Q: What is the target, and how is its binder numbered?
Target sequence: MKKIFCITCHKISNALSITVEYLSSFSENTILIHVDKKSKIEGFYNLLHFNKDNVVFIPDRIDVTWGTYSQIQASLNLFNKALEYDFDYLFYCQEMISHAYQMNKLMCN
Starting nanobody: QVQLVESGGALVQPGGSLRLSCAASGFTLYDYELRWYRQAPGKEREWVAGMIIRDDFTSYEDSVKGRFTISRDDARNTVYLQMNSLKPEDTAVYYCNVPGMGNYWGQGTQVTVSS

Predicted complex (target, then binder):
């Protein structure tokens, strides 16, 4: 069963790293990552994809500003890239920040 | 219709140089990530280098840093791997890969570094 996980992010976090490591351990999964254009890609690339061909960074990155069309545009770019794959299910994952202890949490729907 | 074709593999002496090519057809590389992998006999395939063309970003596995360089020719829709200061442990079949487009691989090209 082929699953695509579309992830948006702007910084490295434990939640992002753990989630990508786990999801990519299943060879039928594909993990598509949109890194905010404001962020440097090097840290994400070196940490998250090493030796895994099912973790894919989309090159057409959007400079995301909260409350603007750019949030939708980043999601649309991910979904358009996902259409290039053969899949049974598509999941959209986004990072949430807990206000209590600055904890980051990745939510996939 | 979508193809990746590697070329340039050869037998070369230690300390020598070689340039591999990965030519793409059916799509434009500019919108994708391209990776180089290698596989020696009896070993698992390992990542060697990658490029995100739109970002002009390259990254290399530690054992090849400073010796291998990715470059591109957008007019020819081709990415190159320049391999310098070659060592016997660099002997492998080299593959280019575009994980986008549904995860495409080339056929591979043999590099042999031997006295």
């Amino acid at each position: 069963m082929k699953k695509i996980f579309c992830i948006t992010c702007h910084k490295i976090s434990n939640a992002l790293s753990i989630t990508v490591e786990y999801l990519s351990s299943f060879s039928e999964n594909t993990i598509l990552i949109h890194v905010d254009k404001k962020s440097k890609i090097e840290g994400f690339y070196n940490l998250l994809h090493f030796n895994k061909d099912n973790v894919v960074f989309i090159p057409d990155r959007i400079d995301v500003t909260w409350g603007t069309y750019s949030q939708i545009q980043a999601s649309l770019n991910l979904f358009n890239k996902a259409l290039e794959y053969d899949f049974d299910y598509l999941f959209y994952c986004q990072e949430m920040i807990s206000h209590a202890y600055q904890m980051n949490k990745l939510m996939c729907n | 219709q979508v193809q990746l074709v590697e070329s340039g593999g050869a037998l070369v002496q230690p300390g020598g140089s070689l340039r591999l090519s990965c030519a793409a057809s059916g799509f434009t590389l500019y919108d994708y990530e391209l990776r180089w992998y290698r596989q020696a006999p009896g070993k698992e395939r390992e990542w060697v280098a990658g490029m995100i063309i739109r970002d002009d970003f390259t990254s290399y596995e530690d054992s090849v840093k400073g010796r291998f360089t990715i470059s591109r020719d957008d007019a020819r829709n081709t990415v190159y791997l320049q391999m310098n200061s070659l060592k016997p442990e660099d002997t492998a079949v080299y593959y280019c890969n575009v994980p986008g487009m549904g995860n495409y691989w080339g056929q591979g090209t043999q590099v042999t570094v031997s006295s």

A: The target is a beta-1,6-N-acetylglucosaminyltransferase from Klebsiella pneumoniae, possibly just one domain. Numbering is sequential along each chain, with no antibody scheme. All structures here are computed, and every statement about binding is a prediction drawn from them.

Q: Where does the starting design sit?

A: Its CDR2 loop covers the target helix bearing Ile41 and Tyr45 and reaches target Asp60 and Arg61. CDR1 touches target Glu84, while CDR3 and the framework meet target Asp53. This design is the first reference, meaning the best so far.

Q: Binder Tyr32 in CDR1 hydrogen-bonds to target Glu84, Arg54 in CDR2 forms a salt bridge with target Asp60, and Asn97 in CDR3 grazes target Asp53. Does the Tyr32Trp, Arg54Tyr, Asn97His mutant gain or lose affinity?

A: It is predicted to lose a great deal. No reliable pose emerges. Removing the charge opposite target Asp60 may contribute, but the substitutions cannot be separated.

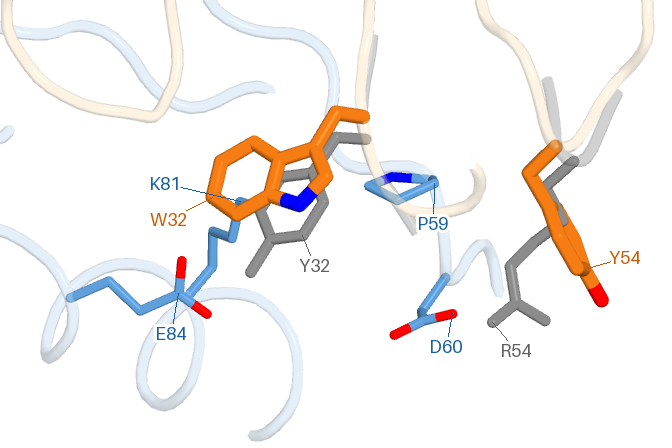
Tyr32Trp and Arg54Tyr near target Asp60 and Glu84, with old side chains gray, new ones orange and target residues blue. Each close-up shows one of several predicted models, with close polar atoms joined by dashes; the text goes by what most predictions agree on, which may be fewer bonds.

Q: Binder Phe57 in CDR2 rests on target Ile41, Glu42 and Tyr45, and Gly102 in CDR3 skims target Glu84 and Tyr85. Where does Phe57Leu with Gly102Asn and Tyr32Phe stand?

A: Far behind the reference in the prediction, with no dependable placement. Leucine may cover the target helix less well than a flat aromatic ring.

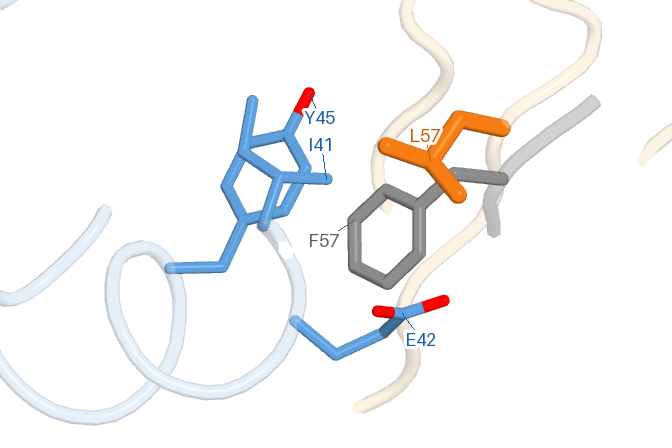
Phe57Leu beside target Ile41, Glu42 and Tyr45.

Q: Binder Met101 in CDR3 hydrogen-bonds through its backbone to target Glu84, also Tyr32's partner. How does the Tyr32Phe, Met101Gly mutant bind?

A: More tightly than the reference, by prediction, so it takes over. Both new residues only brush the target, but binder Tyr37 gains a hydrogen bond to target Asp53, and Asp55 settles against target Ile41. The bonds to target Glu84 appear dispensable, and glycine may let CDR3 relax. Tyr32Phe alone also seems unlikely to explain the previous result.

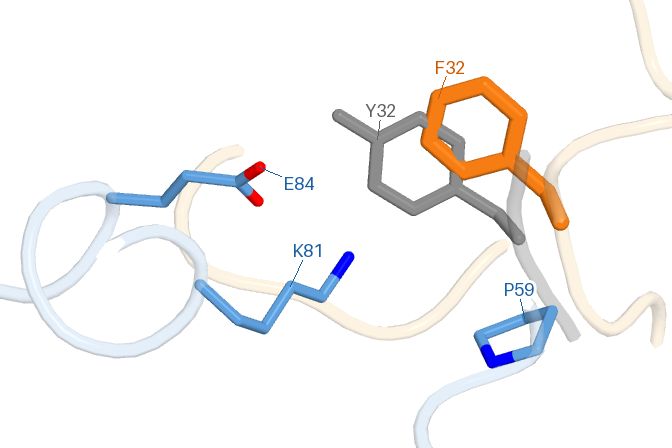
Tyr32Phe near target Pro59, Lys81 and Glu84.

Q: Binder Gly50 in CDR2 lies just against target Tyr45, and Gly100 in CDR3 skims target Lys81, Glu84 and Tyr85. Which binds more tightly, the Gly50Leu, Gly100Leu mutant or the reference?

A: The reference, by a wide predicted margin. The mutant has no credible pose. Either site may lack room for a side chain or need glycine's backbone freedom.

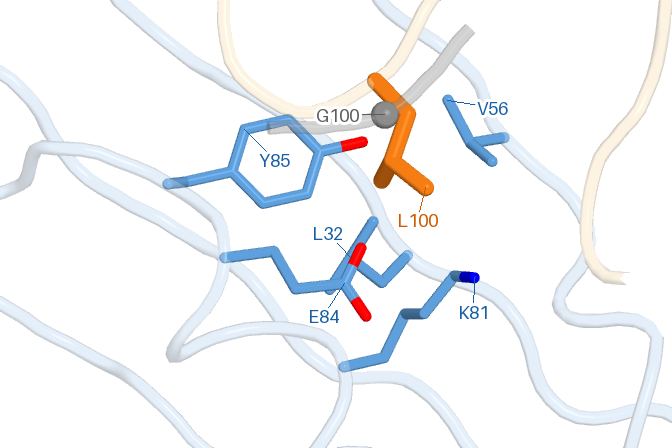
Gly100Leu near target Val56, Glu84 and Tyr85.

Q: Binder Phe32 brushes target Pro59 and Lys81, while Ile53 in CDR2 and Asn97 have no lasting partner. Do Phe32Gly, Ile53Pro and Asn97Lys together raise, lower or preserve binding?

A: They raise predicted binding, and this mutant becomes the reference. Lys97 forms a salt bridge with target Asp53, while Gly32 and Pro53 offer little direct contact. Binder Glu33 switches from target Tyr45 to the backbone of target Phe57. The new charge pair is a plausible reason, though it is not isolated.

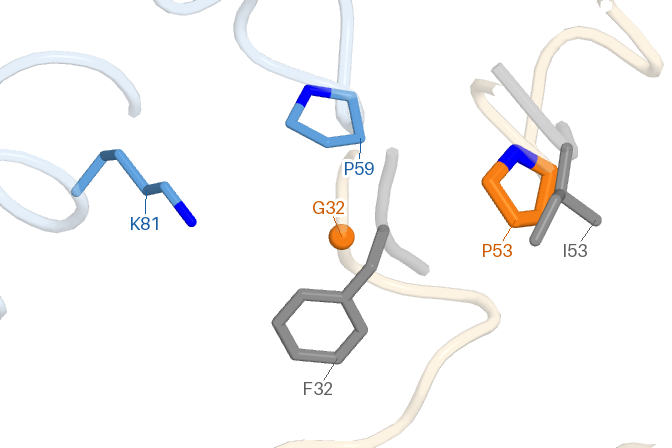
Phe32Gly and Ile53Pro, with target Pro59 and Lys81.

Q: In binder CDR1, Asp31 grazes target Pro59 and Glu33 holds target Phe57. Pro99 in CDR3 rests on target Val56 and bonds through its backbone to target Tyr85. Is affinity gained or lost with Asp31Leu, Glu33Pro and Pro99Tyr?

A: Much is lost in the prediction. The pose shifts: Pro33 meets target Phe50, Tyr99 spreads over target Val56, Pro59 and Lys81, and framework Trp47 leaves target Tyr45 and His49. Proline cannot reproduce glutamate's hydrogen bond, which may help unseat the binder.

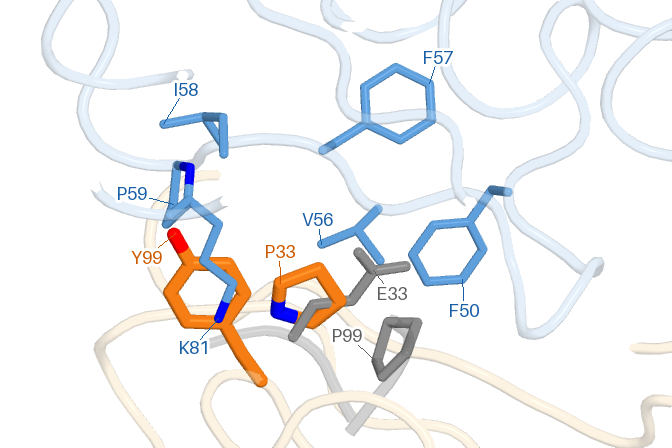
Pro99Tyr and Glu33Pro among target Phe50, Val56, Phe57 and Pro59.

Q: Binder Ile52 in CDR2 lies against target Tyr45 and Pro59, near Gly50. Where does the Gly50Tyr, Ile52Val mutant stand?

A: It is predicted to trail the reference badly, and no trustworthy pose appears. A ring at 50 probably crowds the helix, and the shorter valine may reach less well.

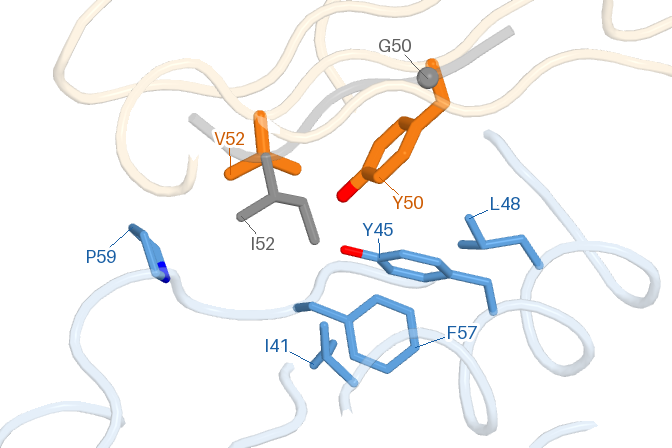
Ile52Val and Gly50Tyr near target Tyr45 and Pro59.

Q: Binder Ser59 in CDR2 touches target Tyr45 and hydrogen-bonds to target Asn46. The backbone of Gly101 now bonds to target Thr30. How does Ser59Asp with Gly101Ser bind?

A: More weakly than the reference, as modelled. Asp59 stays against target Tyr45, but the bonds to target Asn46 and Thr30 disappear, and Ser101 merely skims target Tyr85. Either loss could account for the drop.

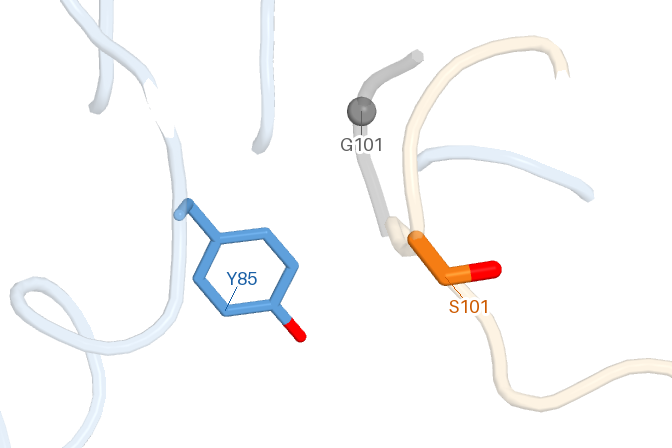
Gly101Ser beside target Tyr85.

Q: Binder Gly32 grazes target Pro59, and Asp55 in CDR2 touches target Ile41 and pairs with target Arg61. Which binds more tightly, the Gly32Ala, Asp55Phe mutant or the reference?

A: The reference is predicted to, by far. Ala32 adds little. Phe55 lies on target Pro59 and Arg61 without a salt bridge, and binder Arg54 loses target Asp60 too. Nonpolar contact seems a poor replacement for this charge pairing.

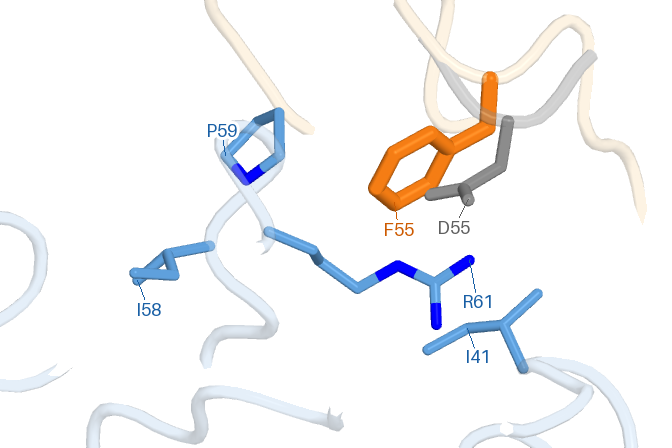
Asp55Phe near target Ile41, Pro59 and Arg61.

Q: Binder Arg35 in CDR1 hydrogen-bonds to the backbone of target Lys52 and Val55. What does Arg35Leu do to binding when Gly101Ser again replaces the partner of target Thr30?

A: The pair sharply lowers predicted binding. Leu35 rests on target His49, and Ser101 has no stable contact. Arginine's long side chain can donate hydrogen bonds to backbone carbonyls and leucine's cannot, a likely part of the cost.

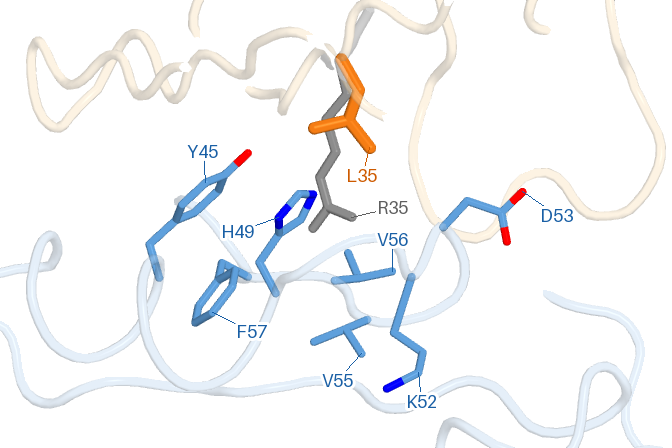
Arg35Leu near target His49, Lys52 and Val55.

Q: Binder Pro53 has no regular partner, Lys97 pairs with target Asp53, and Gly101 bonds to target Thr30. Does the Pro53Ile, Lys97Asn, Gly101Arg mutant gain or lose affinity?

A: It loses heavily in the prediction. Ile53 stays out of contact, and Asn97 only grazes target Asp53. Arg101 reaches target Glu84 and Tyr85, which apparently cannot make up for the missing salt bridge and backbone bond.

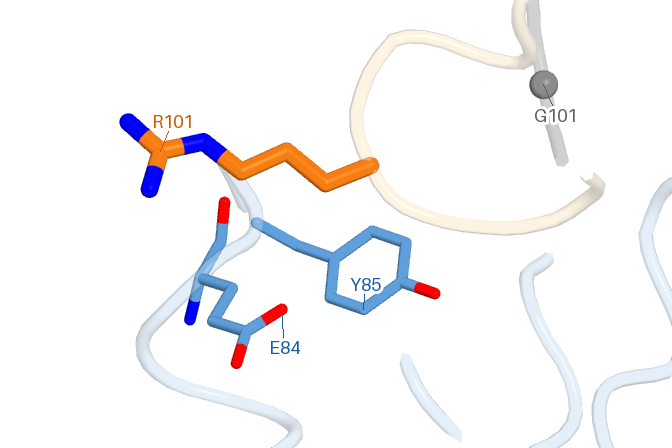
Gly101Arg beside target Glu84 and Tyr85.

Q: Binder Ser59 bonds to target Asn46, and Pro99 sits on target Val56. Where does Ser59Asp with Pro99Lys stand?

A: Far behind the reference, as computed. The binder shifts, leaving Asp59 just touching target Phe50. Lys99 bonds to the backbone of target Lys52 and Val55, while binder Arg35 loses its bond to the latter. The lysine may be competing for a site that is already served.

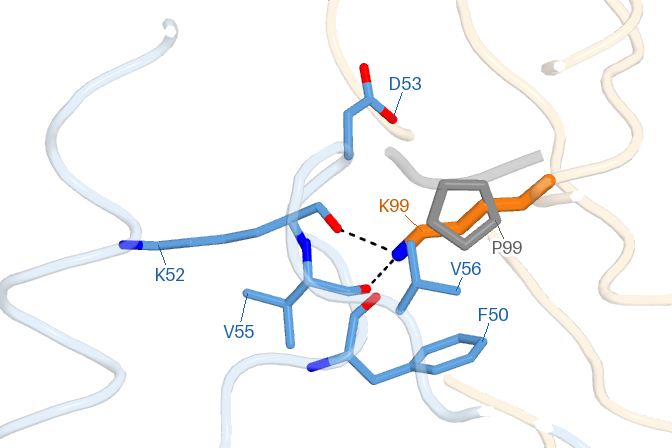
Pro99Lys near target Lys52, Asp53, Val55 and Val56.

Q: Binder Asp31 skims target Pro59, and Glu33 bonds to the backbone of target Phe57. How does the Asp31Gln, Glu33Phe mutant bind?

A: It is expected to bind more weakly than the reference. Gln31 remains peripheral. Phe33 nestles against target Phe50, Val56 and Phe57, but the pose shifts and binder Trp47 again leaves the helix. The extra packing seems to come at the expense of the original fit.

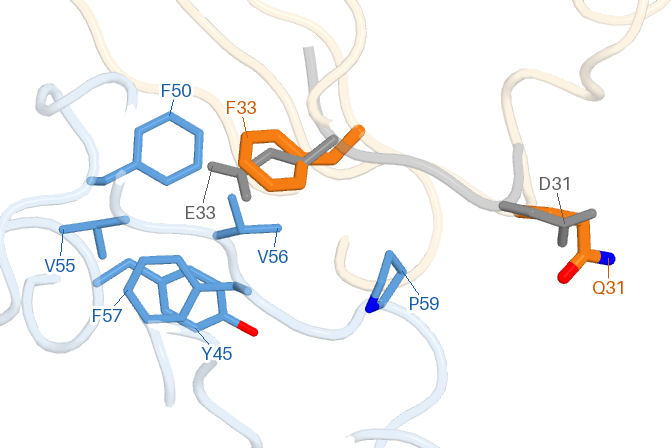
Glu33Phe and Asp31Gln near target Phe50, Val56, Phe57 and Pro59.

Q: Binder Gly50 borders target Tyr45, Gly100 now bonds backbone to backbone with target Asp53, and Gly101 bonds to target Thr30. Which binds more tightly, the reference or the Gly50Val, Gly100Ser, Gly101Ser mutant?

A: The prediction strongly favors the reference and gives no convincing pose for the mutant. Even modest side chains may obstruct the close approach these glycines allow.

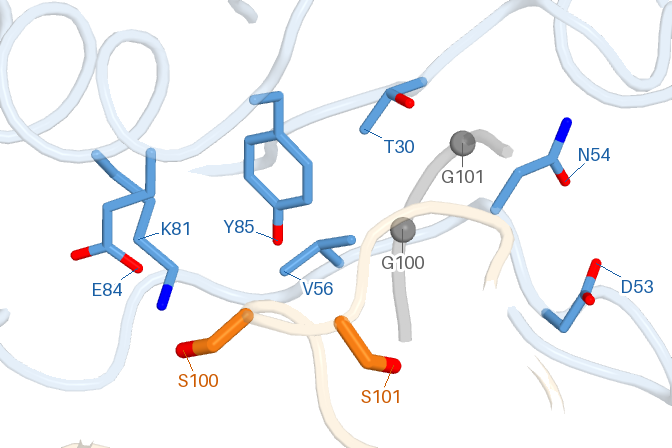
Gly100Ser and Gly101Ser near target Thr30, Asp53 and Tyr85.

Q: Binder Glu33, Asp55 and Gly101 engage target Phe57, Arg61 and Thr30, respectively. Do Glu33Val, Asp55Tyr and Gly101Thr raise, lower or preserve binding?

A: They greatly lower predicted binding. The nanobody adopts a different pose, with Val33 on target Phe87, Asp88 and Tyr89, Tyr55 on target Phe79, Leu90 and Tyr92, and Thr101 free. Losing those polar anchors probably leaves too little to hold the original site.

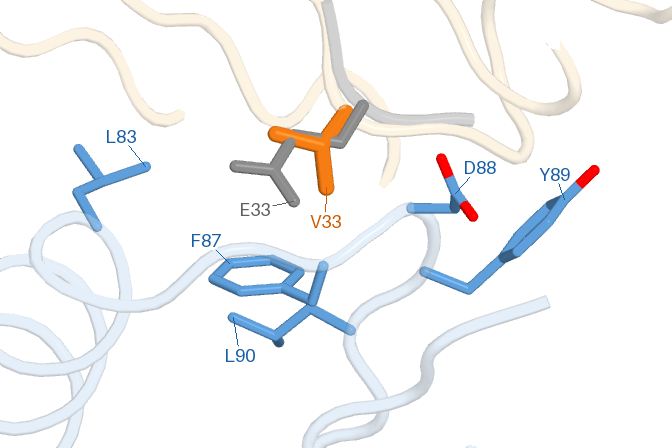
Glu33Val beside target Phe87, Asp88 and Tyr89.

Q: Binder Arg54 and Asp55 pair with target Asp60 and Arg61, and Pro99 meets target Val56 and Tyr85. Is affinity gained or lost with Arg54Leu, Asp55Ser and Pro99Ser?

A: The predicted loss is large. Leu54 keeps only target Pro59, Ser55 hydrogen-bonds to target Arg61, and Ser99 keeps only target Val56. Binder Gly100 also loses its bond to target Asp53. Neutral residues seem unable to replace the salt bridges, and serine may loosen CDR3.

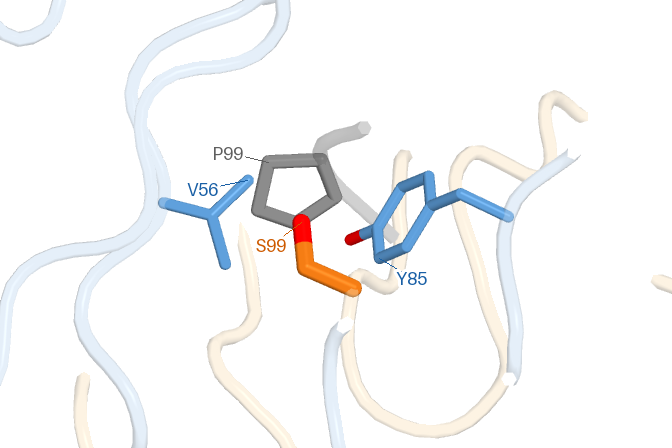
Pro99Ser near target Val56 and Tyr85.

Q: Which design is best overall?

A: The one carrying Tyr32Gly, Ile53Pro, Asn97Lys and Met101Gly. Its predicted binding is far better than the start's, with moderate confidence in the interface.
Final sequence: QVQLVESGGALVQPGGSLRLSCAASGFTLYDGELRWYRQAPGKEREWVAGMIPRDDFTSYEDSVKGRFTISRDDARNTVYLQMNSLKPEDTAVYYCKVPGGGNYWGQGTQVTVSS

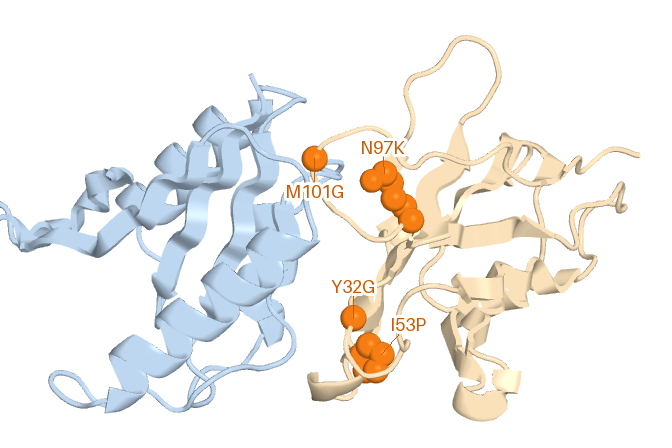
The final complex, with the target pale blue, the binder pale orange and the side chains that differ from the start as orange spheres.

Q: What does this target want from a binder?

A: The predictions favor matched charges: binder Lys97 opposite target Asp53, Arg54 opposite target Asp60, and Asp55 opposite target Arg61. They also favor hydrogen bonds to the target's backbone from binder Glu33 and Arg35.

Around target Tyr45, the preferred design places aromatic Trp47 and Phe57, nonpolar Ile52 and a small Ser59 that bonds to target Asn46. Framework Tyr37 and Trp105 flank target Asp53. Binder Pro99 suits target Val56, glycine is favored at binder positions 50, 100 and 101, and position 32 appears to need no ring.

The predictions argue against adding side chains at those three glycines, neutralizing the charge pairs, or trading polar anchors for greasy contacts. Because the substitutions always come in groups, each single-position preference remains an inference.